Q: The target is an Lrp/AsnC family transcriptional regulator from an Acidobacteriota bacterium.

Target sequence: MANGGAAEVVRLDELDRRILEILQEDARRSRAEIGRDVGLSAAAVHERIKKLERAGVIRQYVALLDPEKAGCDLLAFVQVFIEHPRHEAMLLREVVAMPEVQECHRITGAATVLLKVRAPDRRGLQRLILDRFNAMEGIRGTETVLVLSTAKETPRLHLNFDGSASR

Starting minibinder: SLRNVGTKYVPKPGELIFELAHRLYPDTVKIAVRKKDGKTYVAITLLSGEVVAFEILPDDSLLQINVDKDFPKD

This is the structural model for those sequences.
Amino acid sequence: MANGGAAEVVRLDELDRRILEILQEDARRSRAEIGRDVGLSAAAVHERIKKLERAGVIRQYVALLDPEKAGCDLLAFVQVFIEHPRHEAMLLREVVAMPEVQECHRITGAATVLLKVRAPDRRGLQRLILDRFNAMEGIRGTETVLVLSTAKETPRLHLNFDGSASR
Amino acid sequence: SLRNVGTKYVPKPGELIFELAHRLYPDTVKIAVRKKDGKTYVAITLLSGEVVAFEILPDDSLLQINVDKDFPKD
């Protein structure tokens, strides 16, 4: 019988959590280095990482870029308001496909979605807001907050694995 | 503010609406867009908290409007 029809719940043990914390800090660290830190052989680390990849706990490996040095320095958060809930599916399909949109979240409150968007300049931002978002049929409007500076931005998940912070 | 209601601001050649708004109000921190009755409106919030609102005219100029009376509300 194939088990691939439904995702199994993945139970992370303490070593899995320690390995994931190390990988989130620097995924280029070798299996041997990770093994020395967590008390496992390189082969055992490799097998645990393969398990975490197959289970989808590790989704992908990517480089994180400095937006200013990469020329995508303008950051904004955009709330989008629709006229009627029937427009939501079209809105989601359209914005998820836009490379300038880094995040799209359905939220509570008056807005339908909250978007994290990046653009190189105000011309790029206008294209997104006026020519894309507000040009869609069924869109009532948007509210955009411009980010003045970013003190912290990280994709890391805090895994509560050390035992000292029992909740 | 009411001081400039009715003023029309025309973009320079090649200047976009958001570039014009930034040139007029470089301390903008929030931008609201609303569509109503075939018209498009923009309200900007300045770092001071002051709100200035416009109608985007068909020629891409900005007509300053009274935010309390003329900007569409939810």

Every structure and outcome here is a computed prediction, not a laboratory measurement.

Does changing the binder's Glu19 to Ala and Ile56 to Val help or hurt predicted binding?

A: It hurts badly. Glu19, in the first helix, forms a salt bridge with the target's Arg123, while Ile56, in the fourth strand, rests against the target's Leu130. With both shortened, the model cannot place the binder reliably. Either loss could be responsible.

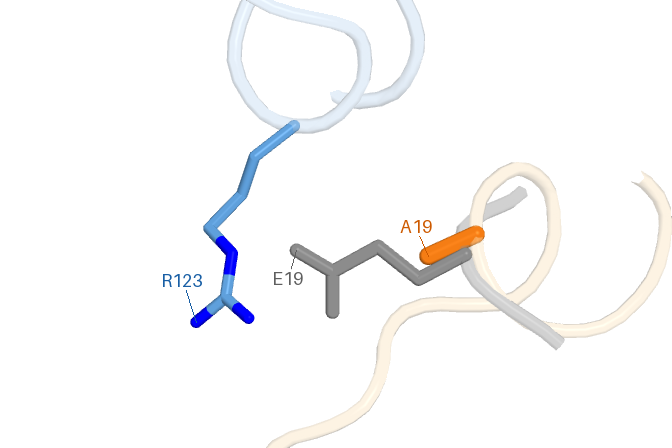
Glu19 to Ala beside Arg123, with the old side chain gray, the new one orange and the target's residues blue. Throughout, dashed lines are the polar contacts of just the one model drawn; the text follows the consensus of the predictions, so the two can differ.

Q: Where does Glu19 to Val alone stand relative to the working design?

A: Far behind in predicted binding. Valine only grazes the target's Arg122, Arg123 and Gln126, and the salt bridge is gone. This positively charged patch appears to need an acidic partner.

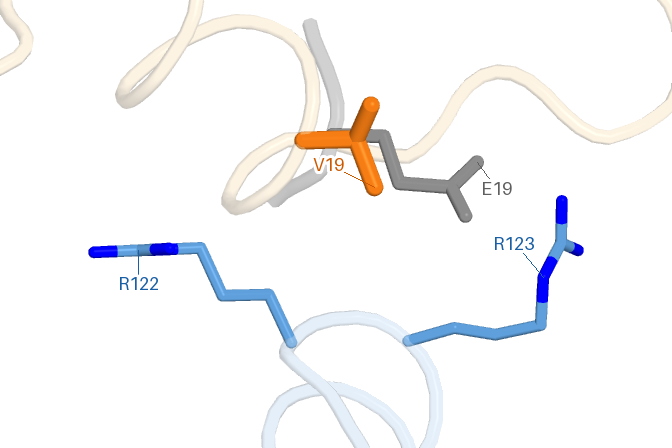
Glu19 to Val near the target's Arg122 and Arg123.

Q: How would you characterise the predicted outcome of Lys35 to Arg?

A: Impaired binding. From the binder's second strand, lysine donates hydrogen bonds to the backbone of the target's Asn134, Met136 and Ile139. Arginine keeps the packing against Asn134 and the main-chain bond to the target's Arg140, but loses those three bonds. The charge is the same, so the site probably suits lysine's compact tip.

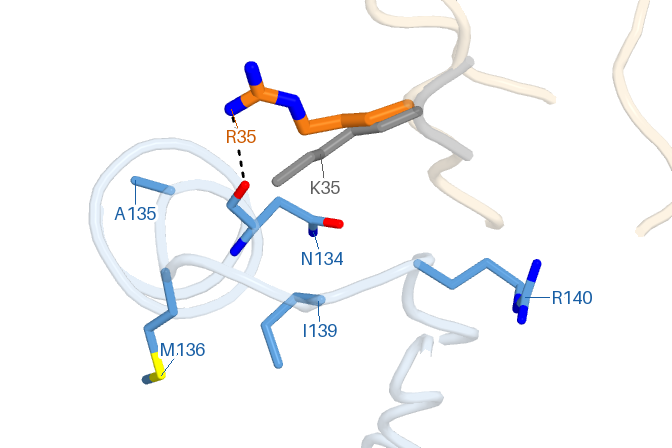
Lys35 to Arg beside the target's Asn134, Met136, Ile139 and Arg140.

Q: Do Phe18 to Arg and Lys35 to Met tighten or loosen the modelled complex?

A: They loosen it greatly, leaving no dependable binding arrangement. Phe18, in the first helix, nestles among the target's Leu125, Gln126, Ile129 and Leu130, a largely hydrophobic surface ill suited to a charge. Methionine, meanwhile, cannot donate lysine's hydrogen bonds. Both substitutions are plausible causes.

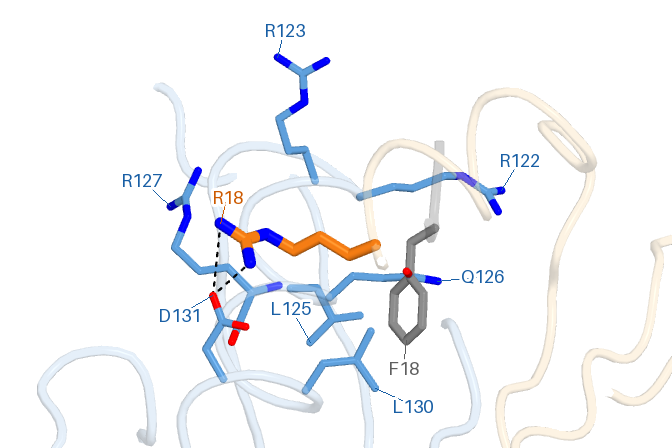
Phe18 to Arg, with target residues including Leu125, Gln126 and Leu130.

Q: Tighter or looser predicted binding after Phe18 to Tyr and Ile31 to Arg?

A: Looser. Tyrosine keeps phenylalanine's contacts, and position 31, in the second strand, still pairs its backbone with the target's Thr144. The binder's Lys30 gains packing against the target's Glu143, but the binder's His22 loses its hydrogen bond to the target's Arg122. Added polarity may be unwelcome, though neither substitution can be singled out.

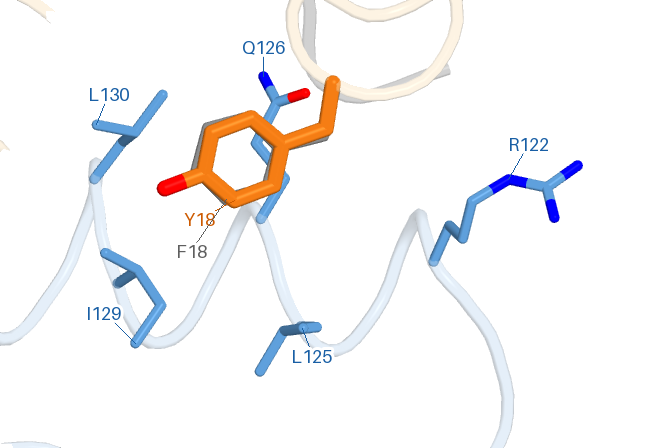
Phe18 to Tyr among the target's Arg122, Leu125, Gln126, Ile129 and Leu130.

Q: Give me a call on Ile17 to Val with Thr28 to His: keep, cut or indifferent?

A: Cut; predicted binding worsens sharply. Position 17, in the first helix, retains its backbone hydrogen bond to the target's Gln126. Loop position 28 just brushes the target's Leu146 before and after. These contacts do not explain the drop.

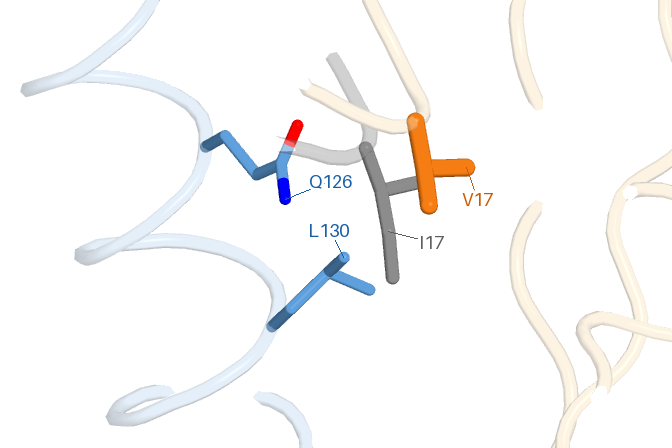
Ile17 to Val near the target's Gln126 and Leu130.

Q: Does Thr40 to Asn help or hurt in the model?

A: Neither. Threonine, in the third strand, has no consistent target contact. Asparagine adds a hydrogen bond to the target's Asn134, but the binder's Ile56 loses its packing against the target's Leu130. The two may cancel, and the starting sequence remains the working design.

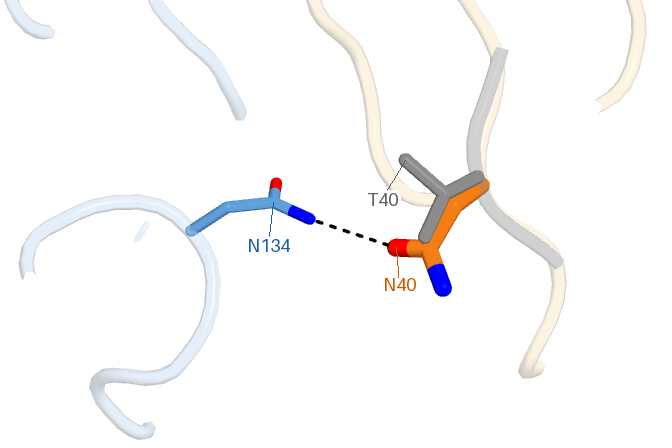
Thr40 to Asn beside the target's Asn134.

Q: Where does Ile17 to Val by itself stand against the working design?

A: Ahead in predicted binding, so it is carried forward. The backbone bond to the target's Gln126 persists, and the binder's Glu19 now also packs against the target's Arg123. The smaller side chain may let the helix settle more closely. This suggests the earlier pair suffered from His28, alone or in combination with Val17.

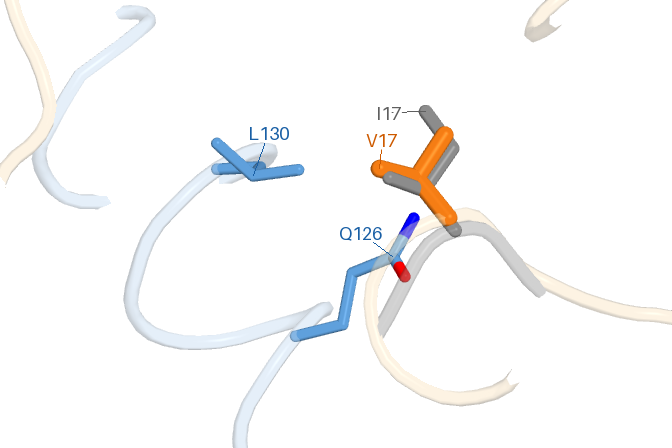
Ile17 to Val, shown with the target's Gln126 and Leu130.

Q: What is the predicted outcome of Lys30 to Leu with Arg34 to Phe?

A: Essentially unchanged binding, so neither is kept. Both lie in the second strand. Leucine packs against the target's Val145, as lysine does. Arg34 has a salt bridge to the target's Glu143 and a hydrogen bond to the backbone of its Thr142, but sits near its like-charged Arg140. Phenylalanine instead lies against the target's Phe81, Arg140, Gly141 and Glu143. New packing and relief from repulsion may offset the lost polar bonds.

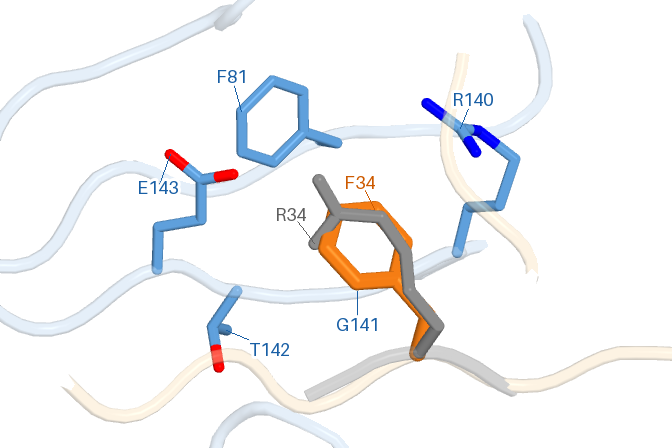
Arg34 to Phe near the target's Phe81, Arg140, Gly141, Thr142 and Glu143.

Q: In the model, do Leu16 to Phe and Ala32 to Ile tighten or loosen the complex?

A: They loosen it. In the loop before the first helix, phenylalanine contacts the target's Arg123 and Gln126, just as leucine does. In the second strand, isoleucine presses against the target's Glu143, which alanine hardly reaches, while the binder's Lys30 loses contact with the target's Val145. Extra bulk at either position may disturb the fit.

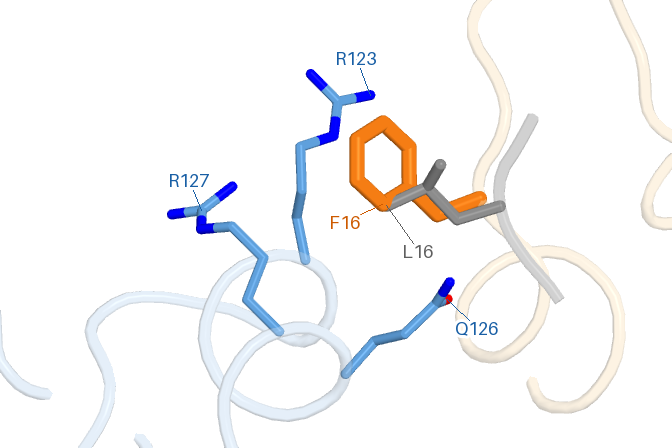
Leu16 to Phe beside the target's Arg123, Gln126 and Arg127.

Q: Is binding expected to be tighter or looser after Val29 to Met and Asp74 to Glu?

A: Looser. Methionine preserves the second strand's backbone pairing with the target's Leu146 but loses valine's packing against its Leu148. The binder's Phe18 also loses contact with the target's Leu125. At the binder's C-terminus, glutamate forms a salt bridge with the target's Arg140, which aspartate only skims in this comparison. The lost hydrophobic contacts seem to outweigh that gain.

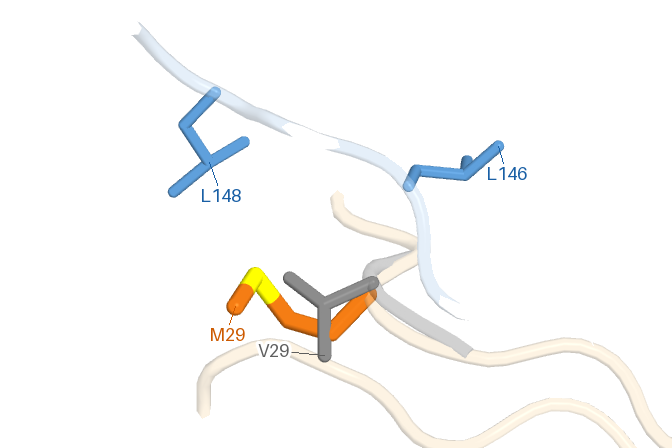
Val29 to Met near the target's Leu146 and Leu148.

Q: Keep, cut or indifferent on Ala32 to Ser with Ile44 to Val?

A: Keep; predicted binding improves, and both join the working design. Serine adds a hydrogen bond to the target's Glu143, a natural role for a small hydroxyl beside a carboxylate. Position 44, in the third strand, has no lasting target contact either way, though it could affect the binder's own packing. The binder's Val17 also gains contact with the target's Leu130. The credit belongs to the pair.

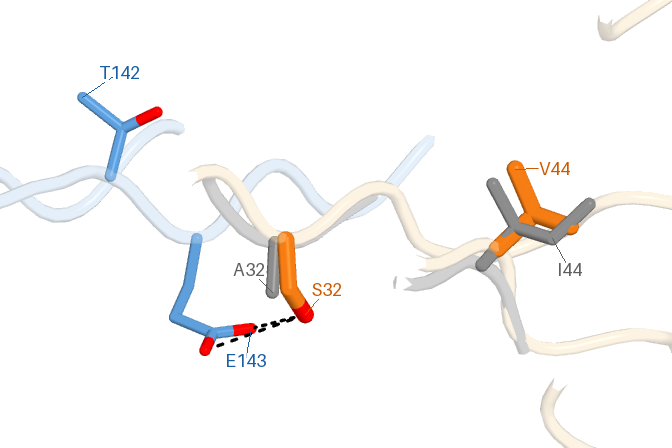
Ala32 to Ser and Ile44 to Val, with the target's Thr142 and Glu143.

Q: Does Arg34 to Lys help or hurt predicted binding?

A: Neither, so arginine stays. Lysine gives up the bonds to the target's Thr142 and Glu143, making only glancing contact with its Arg140, Gly141 and Glu143. Together with the phenylalanine candidate, this suggests that arginine's bonds contribute little overall.

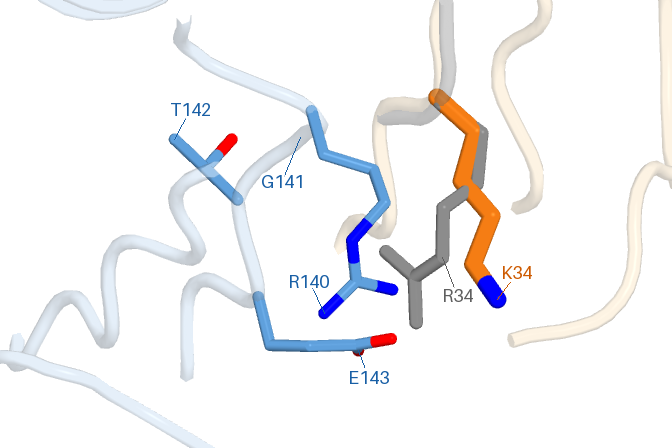
Arg34 to Lys beside the target's Arg140, Gly141, Thr142 and Glu143.

Q: Where does the candidate with Ala21 to Leu and Asp74 to Gln stand?

A: Ahead of the working design in predicted binding, and both are adopted. Asp74, here modelled in a salt bridge with the target's Arg140, gives way to a glutamine that has a backbone hydrogen bond to that residue and packs against the target's Phe81. The binder's Arg34 loses its bond to the target's Thr142. Position 21 makes no regular target contact before or after, but leucine might steady the first helix. Either substitution could drive the gain.

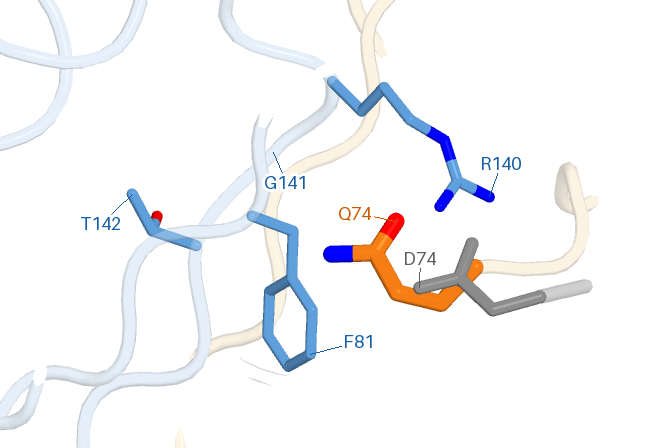
Asp74 to Gln near the target's Phe81, Arg140, Gly141 and Thr142.

Q: How would you characterise the predicted effect of Gln74 to Gly?

A: Binding is about unchanged, so glutamine stays. Glycine loses the packing against the target's Phe81 but retains the backbone bond to its Arg140, and the binder's Arg34 regains its bond to the target's Thr142. The glutamine side chain therefore seems dispensable.

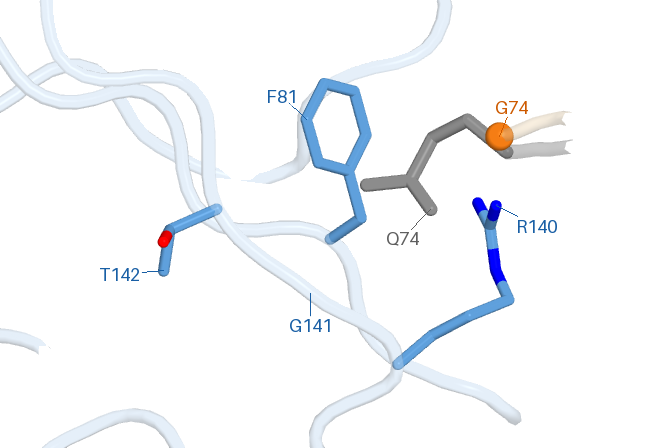
Gln74 to Gly near the target's Phe81, Arg140, Gly141 and Thr142.

Q: Which design is best overall?

A: The one carrying Ile17 to Val, Ala21 to Leu, Ala32 to Ser, Ile44 to Val and Asp74 to Gln. It is predicted to bind far better than the start, with a confidently modelled interface.

Final sequence: SLRNVGTKYVPKPGELVFELLHRLYPDTVKISVRKKDGKTYVAVTLLSGEVVAFEILPDDSLLQINVDKDFPKQ

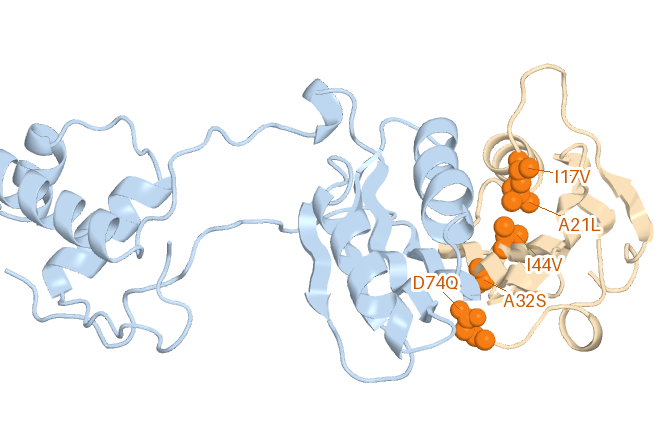
The final complex, with the target pale blue, the binder pale orange and side chains that differ from the start as orange spheres.

Q: What does this target want from a binder?

A: The predictions favor a strand paired with the target's Thr142, Thr144 and Leu146, beside a helix covering the target's surface from Arg122 to Leu130.

On the binder's helix, they favor an acid at 19 for the target's Arg123, a nonpolar ring at 18 for the patch around its Leu125, Ile129 and Leu130, and valine over isoleucine at 17. On the binder's strand, they favor lysine at 35 to reach the target's backbone and, less certainly, valine at 29 against its Leu148 and a small hydrogen-bond donor at 32 for its Glu143. Binder positions 34 and 74 appear more tolerant.

The clearest things to avoid are removing the charge at 19 and replacing lysine at 35, even with arginine. Histidine at 28, added polarity at 18 or 31, and extra bulk at 16, 29 or 32 are also suspect, though each appears only in paired substitutions.